# Editing a minibinder against chalcone synthase

The target is chalcone synthase from Actinomycetes.

Target sequence: MVEQYLGNDVTTFLASHGLSTTDVGAWVTHPGGPKIINAITETLDLSPQALELTWRSLGEIGNLSSASVLHVLRDTIAKPPPSGSPGLMIAMGPGFCSELVLLRWH

Starting binder sequence: HNYTDEELYEAGEARYEELKRRYPGYEVLPLLVRVRDENGERPYPYPLFFFLPKSISEEEKRKAKEANEEVQEELRKNGNIEFIHVSR

Predicted starting complex, target first:
Amino acid sequence: MVEQYLGNDVTTFLASHGLSTTDVGAWVTHPGGPKIINAITETLDLSPQALELTWRSLGEIGNLSSASVLHVLRDTIAKPPPSGSPGLMIAMGPGFCSELVLLRWH
Amino acid sequence: HNYTDEELYEAGEARYEELKRRYPGYEVLPLLVRVRDENGERPYPYPLFFFLPKSISEEEKRKAKEANEEVQEELRKNGNIEFIHVSR
Repeated sequence: MVEQYLGNDVTTFLASHGLSTTDVGAWVTHPGGPKIINAITETLDLSPQALELTWRSLGEIGNLSSASVLHVLRDTIAKPPPSGSPGLMIAMGPGFCSELVLLRWH
Repeated sequence: HNYTDEELYEAGEARYEELKRRYPGYEVLPLLVRVRDENGERPYPYPLFFFLPKSISEEEKRKAKEANEEVQEELRKNGNIEFIHVSR
């Protein structure tokens, strides 16, 4: 349910910047749990590797609410996508609120 | 984009305090970023806010705060990542 609304929100947000999900070089996605991460992967048709750092963060520290996405962001900065790549941060907090942040590496 | 940096910091402080009152079971972690203005000419300061449950262990809190500090340091040291737009 939440994942279905998120998929539409993500595609709409990216399209407003002229982007599709295939343009995104780095996904900084909230590590909400295996079912949620799998649902996001499926809904957005992501490669198996796209959420690698999200899975790693889930395994290392679990779901600590939206602050967990900072762990994913730190690791993404340390292993950045190619220069010029857009990135998308998906933060999820209390009350099922979500926040989308468009990033770009140079 | 008519706001000065000082006015944006003051608004961010007010929002920080509001979020703390609204979600008392959570610690609020700010991440100050610079977002490109609508025409891309000058970045402006923008606080992002992340939530950390107060009920977690001190070790988990330390790891989350350490990650935030590392991100802040990287953002200060170099500009190879740009924040373009934050959804509401």

All structures and binding outcomes here are computed predictions, and none has been tested by experiment.

1. The starting design, our first baseline, takes isoleucine in place of Leu52 and phenylalanine in place of Val86. Leu52 touches target Leu64 and Ala67, while Val86 touches target Glu99 and Val101. The variant underperforms in silico and is dropped. Ile52 keeps only Ala67, Phe86 moves to target Phe13 and Leu100, and binder Phe51 loses its backbone-to-backbone hydrogen bond with target Ser66. The ring may be too large for the valine site, though either edit could be responsible.

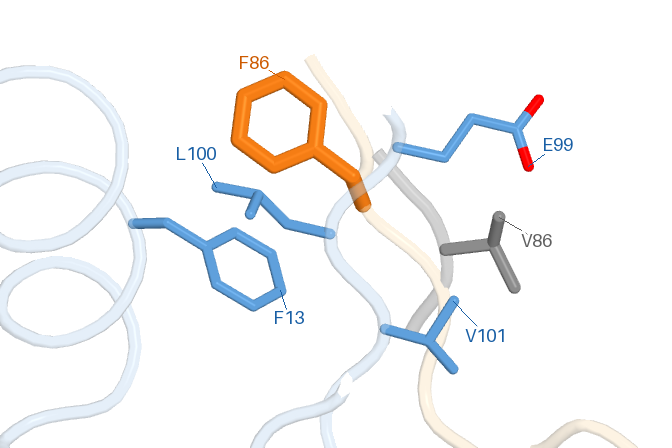
Phenylalanine (orange) in place of binder Val86 (gray), with target Phe13, Glu99, Leu100 and Val101 in blue. Here and below, any dashes link polar atoms that lie close in one sampled model; the description keeps to bonds found in a majority of the models.

2. This round pairs isoleucine in place of Leu52, beside target Leu64 and Ala67, with methionine in place of Asn68, which rests on target Leu70. In silico, the pair underperforms, so the baseline stands. Met68 retains Leu70, but Ile52 only grazes its partners, and the same Phe51 bond disappears. Isoleucine branches closer to the backbone than leucine does, which may disturb this strand's fit.

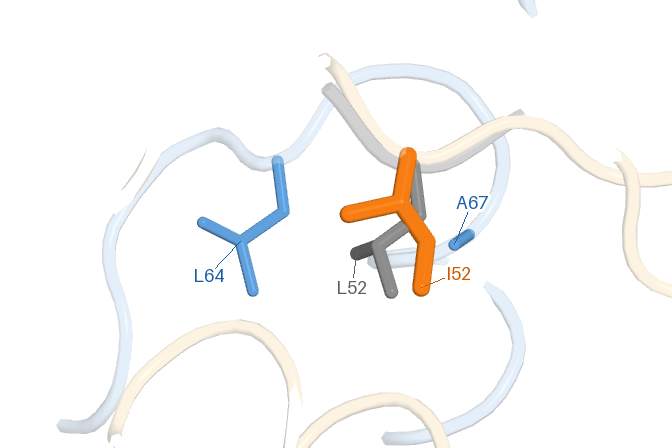
Isoleucine in place of binder Leu52, with target Leu64 and Ala67.

3. The binder receives serine in place of Asn80 and glutamine in place of His85. Asn80 forms a backbone hydrogen bond with target His106; His85 forms one with target Leu102 and lies against target Phe13 and His17. The result underperforms in silico and is set aside. All those interactions survive, and binder Ile81 adds target Ile77 and Leu103, so the contacts do not explain the decline.

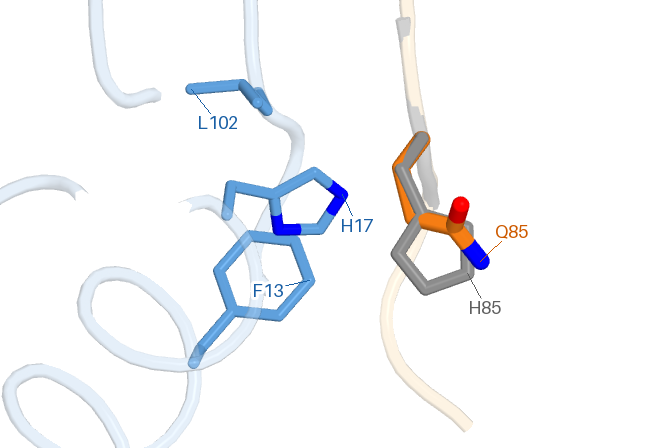
Glutamine in place of binder His85, with target Phe13, His17 and Leu102.

4. Next come leucine in place of Tyr23, a loop residue touching target Pro94, and methionine in place of Ile84, a third-strand residue touching target Leu102 and Arg104. These edits underperform in silico and are not kept. Leu23 still meets Pro94, and Met84 holds Leu102 but loses Arg104. Flexible methionine may support the strand less well than isoleucine, although its effect is not isolated.

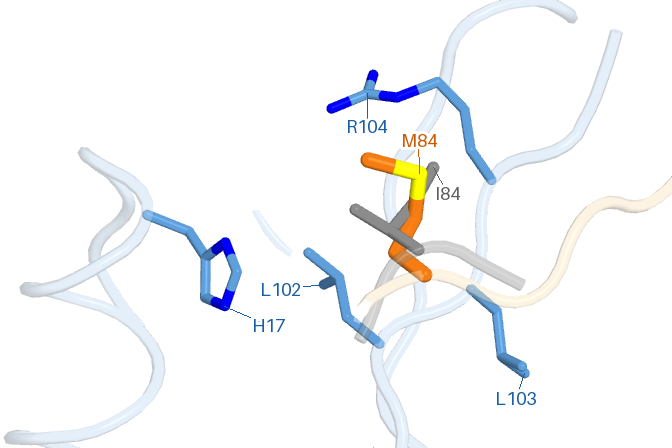
Methionine in place of binder Ile84, with target His17, Leu102, Leu103 and Arg104.

5. The edits are phenylalanine in place of Ile56, whose loop meets target Leu64, and lysine in place of Ile81, which lies against target Trp105. This design underperforms in silico by a wide margin and is discarded. Phe56 keeps Leu64, while Lys81 trades Trp105 for a backbone bond with target His106. Binder Phe50 also loses target Ser66 and Ala67. Placing a charge at a hydrophobic site is a plausible part of the cost.

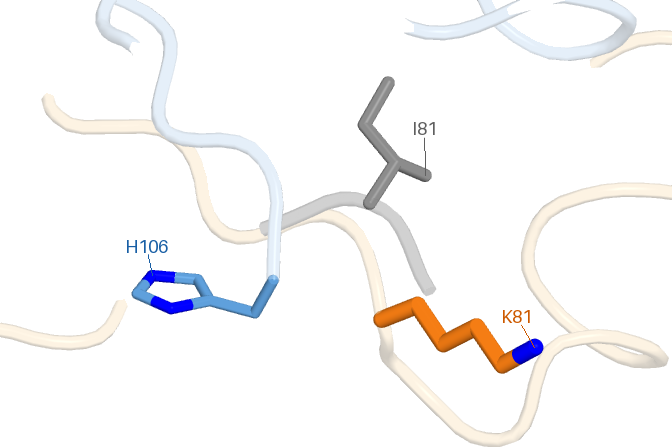
Lysine in place of binder Ile81, with target His106 and the old binder overlaid on the new pose.

6. The second helix takes lysine in place of Glu60, which touches target Leu64, and the third strand takes isoleucine in place of Val86, which touches target Glu99 and Val101. Together they outperform the baseline in silico, and both carry forward. Lys60 stays on Leu64 and Ile86 on Val101. No new contact accounts for the gain; the charge reversal or a slightly fuller hydrophobic fit may contribute.

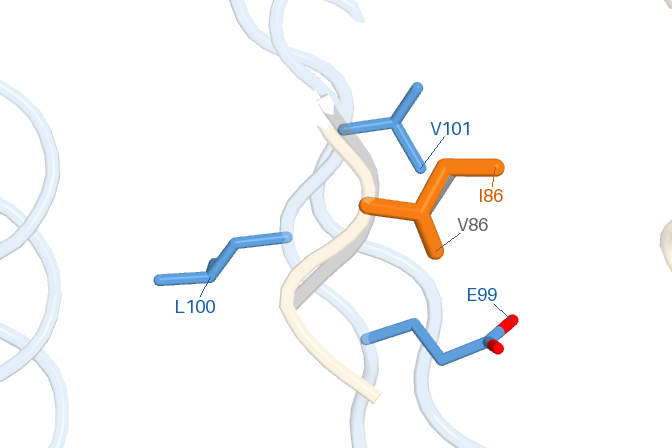
Isoleucine in place of binder Val86, with target Glu99, Leu100 and Val101.

7. The new baseline is tried with leucine in place of Tyr23 and phenylalanine in place of Lys60, residues that meet target Pro94 and Leu64, respectively. The combination underperforms in silico and is dropped. Phe60 reaches target Ile61 as well as Leu64, but Leu23 has no lasting contact, and binder His85 loses a hydrogen bond to target His17. These losses may outweigh the added hydrophobic contact.

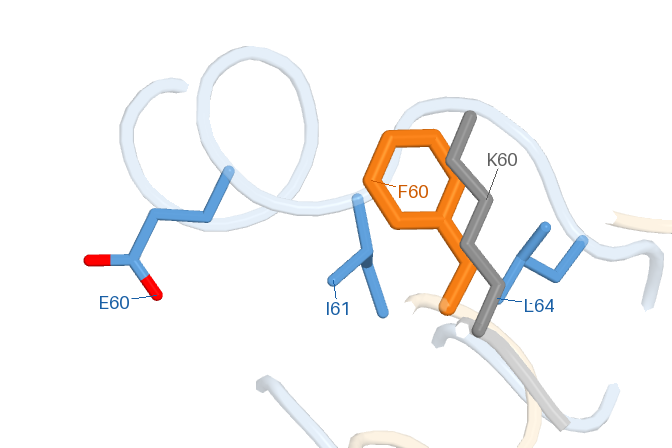
Phenylalanine in place of binder Lys60, with target Glu60, Ile61 and Leu64.

8. This round combines isoleucine in place of Leu52, alanine in place of Lys60 and valine in place of Ile81. On the target, Leu52 touches Leu64 and Ala67, Lys60 touches Leu64, and Ile81 touches Trp105. The trio underperforms in silico, leaving the baseline unchanged. Val81 adds target Ile77 and Leu103, but Ile52 and Ala60 scarcely reach Leu64, and binder Ile56 loses it. Thinner coverage of that leucine is a possible cause.

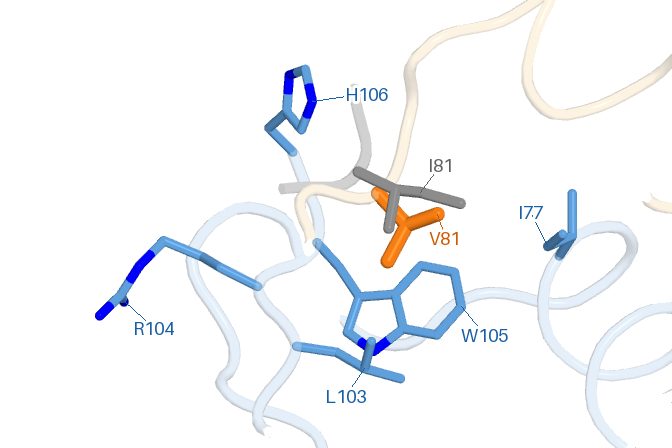
Valine in place of binder Ile81, with target Ile77, Leu103 and Trp105.

9. Lysine goes in place of both Leu29, which brushes target Ala67 and Leu70, and Arg88, which has no stable partner. In silico the variant underperforms, and neither edit stays. Lys29 makes no consistent contact, while Lys88 only skims target Ser98 and Glu99. A charge may be unwelcome near that nonpolar target surface, but such faint contacts explain little.

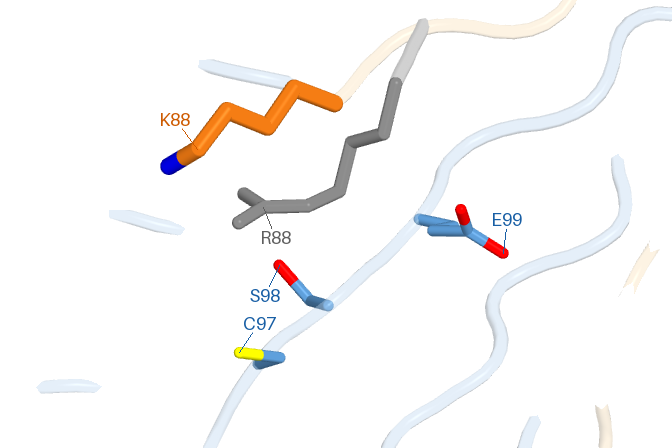
Lysine in place of binder Arg88, with target Cys97, Ser98 and Glu99.

10. The second strand takes valine in place of Phe50 and asparagine in place of Phe51. Phe50 covers target Ser66, Ala67, Val69 and Leu70; Phe51 touches target Pro94 and bonds through its backbone to Ser66 and Ala67. The design underperforms heavily in silico and is rejected. Val50 misses Val69, while Asn51 loses Pro94 and the backbone-to-backbone bond with Ser66. Removing both rings probably sacrifices hydrophobic burial and loosens the strand.

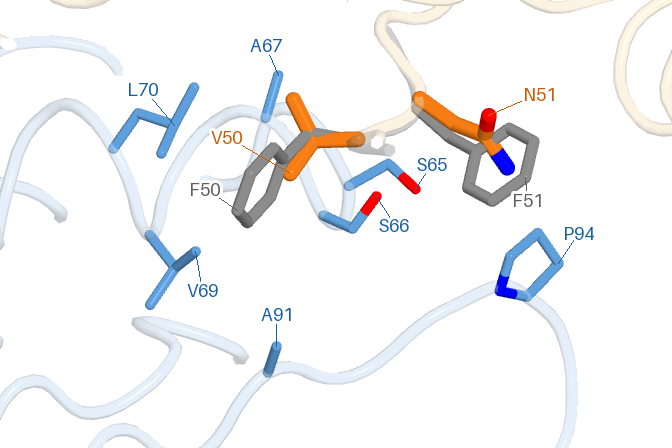
Valine in place of binder Phe50 and asparagine in place of Phe51, with target Ser66, Ala67, Val69, Leu70 and Pro94.

11. Here the binder has alanine in place of Ile56, next to target Leu64, and leucine in place of Ile81, next to target Trp105. It outperforms in silico and becomes the baseline. Ala56 hardly reaches Leu64, but Leu81 spans target Ile77 and Trp105. Binder Lys60 and Lys63 gain target Ile61, and binder Ala67 gains target Arg74. The second helix may be settling closer, though neither edit can be credited alone.

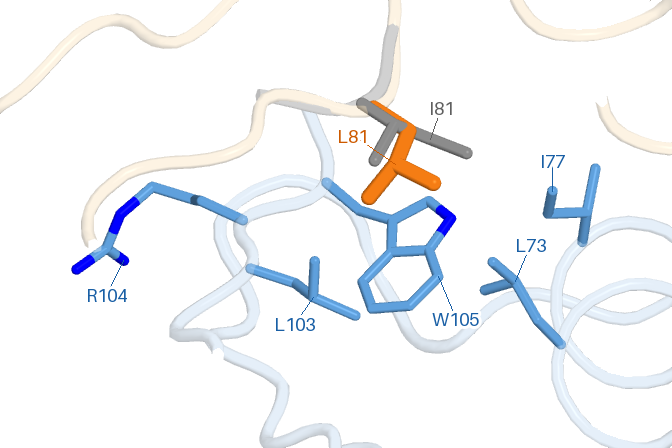
Leucine in place of binder Ile81, with target Leu73, Ile77, Leu103 and Trp105.

12. Tryptophan goes in place of both Pro53 and Asn80, with isoleucine in place of Leu81. Pro53 touches target Leu64 and Ser65, Asn80 bonds to the backbone of target His106, and Leu81 meets target Ile77 and Trp105. The set underperforms in silico and is not retained. Those contacts persist, Trp53 adds a backbone bond with Leu64, and Trp80 reaches target Ile77 and Pro80, but binder Leu29 loses target Leu70. The bulky rings may impose strain that their extra contacts cannot repay.

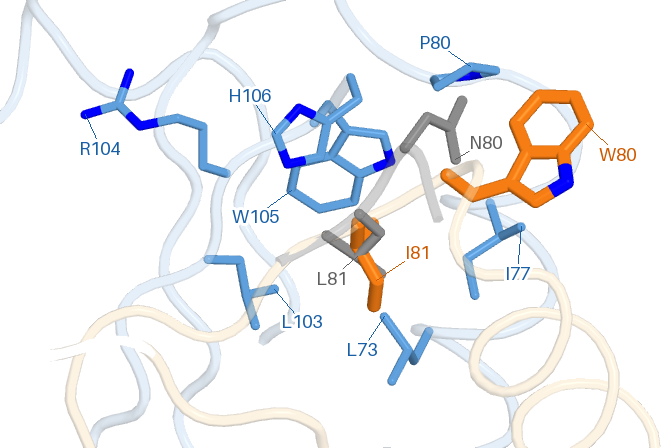
Tryptophan in place of binder Asn80 and isoleucine in place of Leu81, with target Ile77, Pro80, Trp105 and His106.

13. The round tests alanine in place of Lys60, now touching target Ile61 and Leu64, and tyrosine in place of Phe83, which sits on target Val101 and Leu103. Against the baseline it underperforms in silico, so both edits are dropped. Ala60 loses Ile61, while Tyr83 keeps its partners. Shorter reach in the helix, or a polar hydroxyl among hydrophobic neighbors, could account for this.

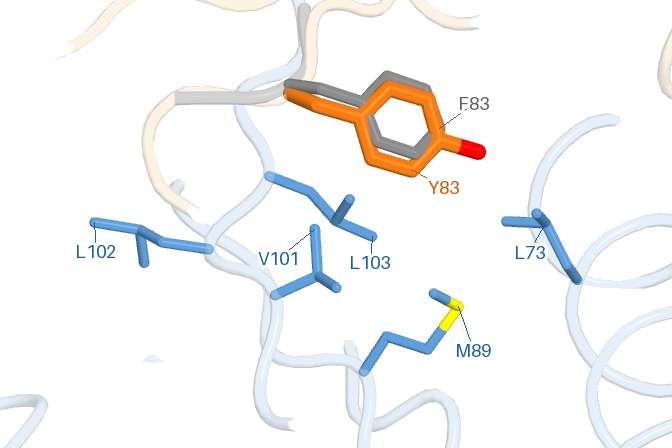
Tyrosine in place of binder Phe83, with target Leu73, Met89, Val101 and Leu103.

14. Aspartate goes in place of both Phe50, currently against target Ser66, Leu70 and Met89, and Asn80, the backbone partner of target His106. The variant underperforms sharply in silico and is discarded. The binder shifts: Asp50 hydrogen-bonds to target Ser65, Ser66 and Ala67, Asp80 disengages, and binder Phe51 loses its bonds to Ser66. New polar bonds apparently cannot make up for the lost hydrophobic contact and backbone pairing.

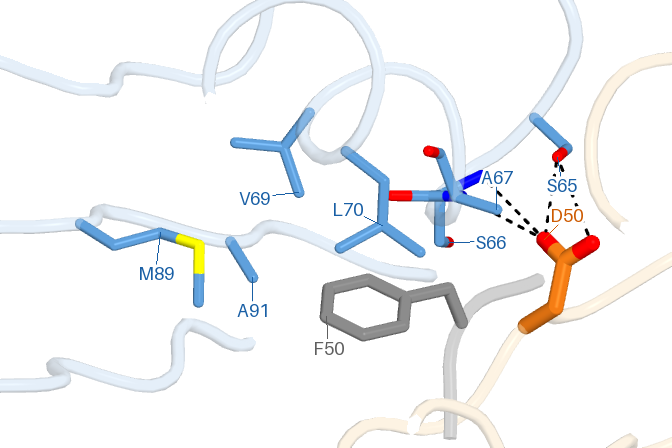
Aspartate in place of binder Phe50, with target Ser65, Ser66, Ala67, Leu70 and Met89.

15. The edits are valine in place of Phe51, which engages target Ser66, Ala67 and Pro94, and isoleucine in place of Leu81, which touches target Ile77 and Trp105. The design roughly matches the baseline in silico, and the baseline stays. Both new residues preserve those interactions. Binder position 51 works largely through its backbone, which may explain why a smaller nonpolar side chain is tolerated.

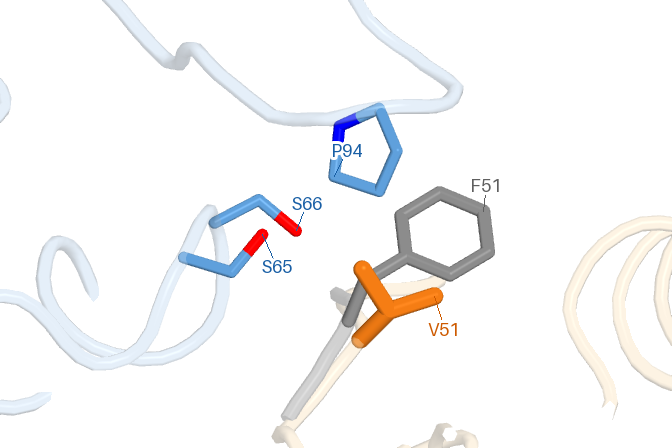
Valine in place of binder Phe51, with target Ser65, Ser66 and Pro94.

16. The binder takes tyrosine in place of Leu32, proline in place of Glu38 and glutamine in place of Arg88. Only Arg88 has a consistent partner in this baseline, target Glu99. In silico, the combination outperforms, and all three edits carry forward. Tyr32 and Pro38 stay off the interface, and Gln88 merely brushes target Ser98. The contacts offer no explanation, although proline might stiffen the binder's loop.

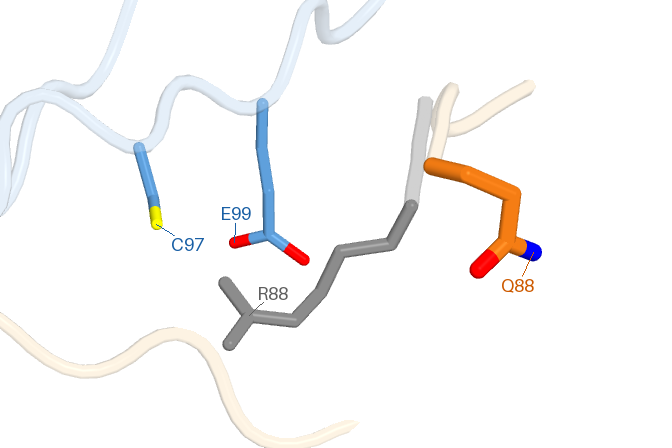
Glutamine in place of binder Arg88, with target Cys97 and Glu99.

17. Leucine in place of Phe50 accompanies aspartate in place of Leu81. Phe50 lies on target Ser66, Val69 and Leu70, and Leu81 on target Ile77, Leu103 and Trp105. The pair greatly underperforms in silico and is dropped. Leu50 trades Val69 for target Ala67, Asp81 leaves its hydrophobic partners, and binder Asn80 and Glu82 lose their hydrogen bonds to target His106. As in round 5, charge seems poorly suited to position 81, though the missing ring may also matter.

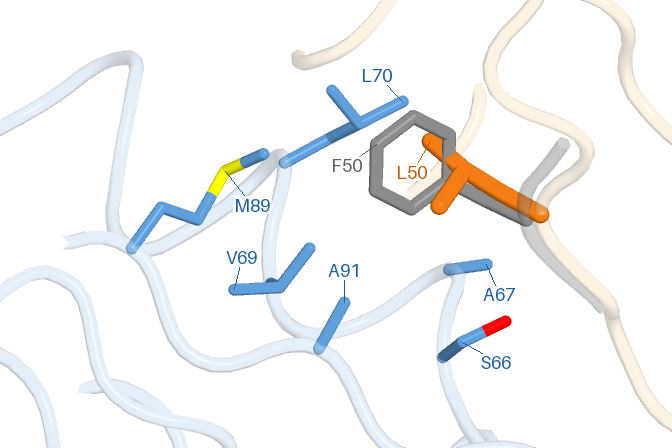
Leucine in place of binder Phe50, with target Ser66, Ala67, Val69 and Leu70.

18. This round uses isoleucine in place of Glu70, which forms a salt bridge with target Arg74, and phenylalanine in place of Leu81, which meets target Ile77, Leu103 and Trp105. The variant underperforms in silico, and the baseline holds. Ile70 still touches Arg74 but cannot pair with its charge, and Phe81 loses Leu103. Either loss could explain the result.

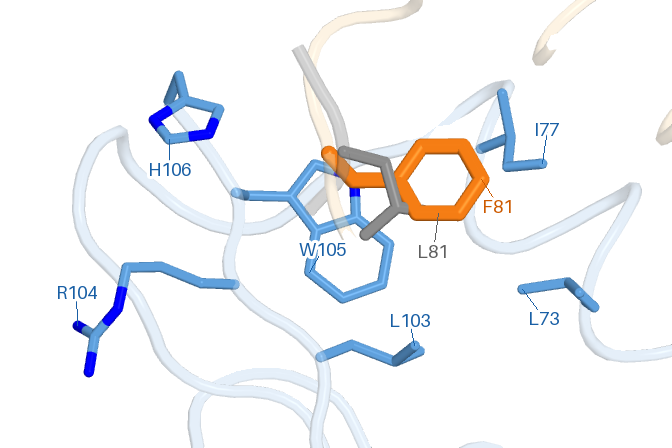
Phenylalanine in place of binder Leu81, with target Ile77, Leu103 and Trp105.

The best design is the baseline from round 16, which far outperforms the starting binder in silico. It carries Lys60 and Ile86 from round 6, Ala56 and Leu81 from round 11, and Tyr32, Pro38 and Gln88 from round 16.

Final binder sequence: HNYTDEELYEAGEARYEELKRRYPGYEVLPLYVRVRDPNGERPYPYPLFFFLPKSASEEKKRKAKEANEEVQEELRKNGNLEFIHISQ

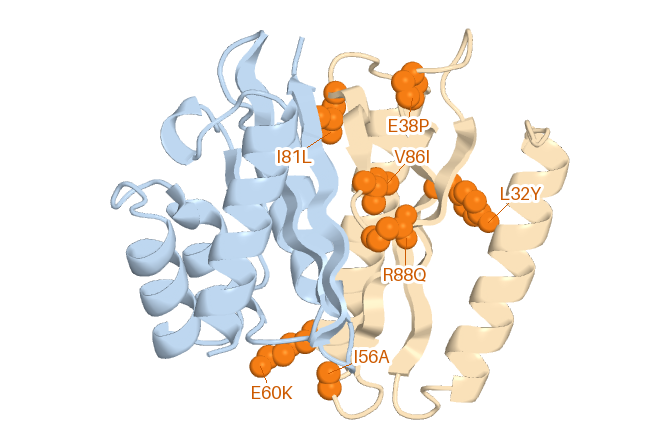
The final complex, with the target pale blue, the binder pale orange and side chains that differ from the start as orange spheres.

What does this target want from a binder? Every round combines edits, so preferences at single positions remain inferences. In the binder's second strand, the predictions favor phenylalanine at 50, against target Val69 and Leu70; every round that replaces it fares much worse. They also favor a nonpolar residue at 51 with its backbone bonded to target Ser66 and Ala67, and leucine over isoleucine at 52.

Along binder residues 80 to 87, the predictions favor unbroken backbone pairing with target Leu100, Leu102, Arg104 and His106. Position 81 suits leucine or isoleucine, facing target Ile77 and Trp105, supported by binder Phe83, Ile84, His85 and Ile86. In the second helix, they favor lysine at 60, long enough to reach target Ile61 and Leu64, and glutamate at 70 to pair with target Arg74.

The edits to avoid, by these predictions, are charges at binder positions 50 and 81, smaller side chains at 50, and added aromatic bulk at 53, 56, 60, 80, 81 or 86. Extra contacts alone do not ensure better predicted binding, which seems to rest on well-fitted hydrophobic side chains and intact backbone hydrogen bonds.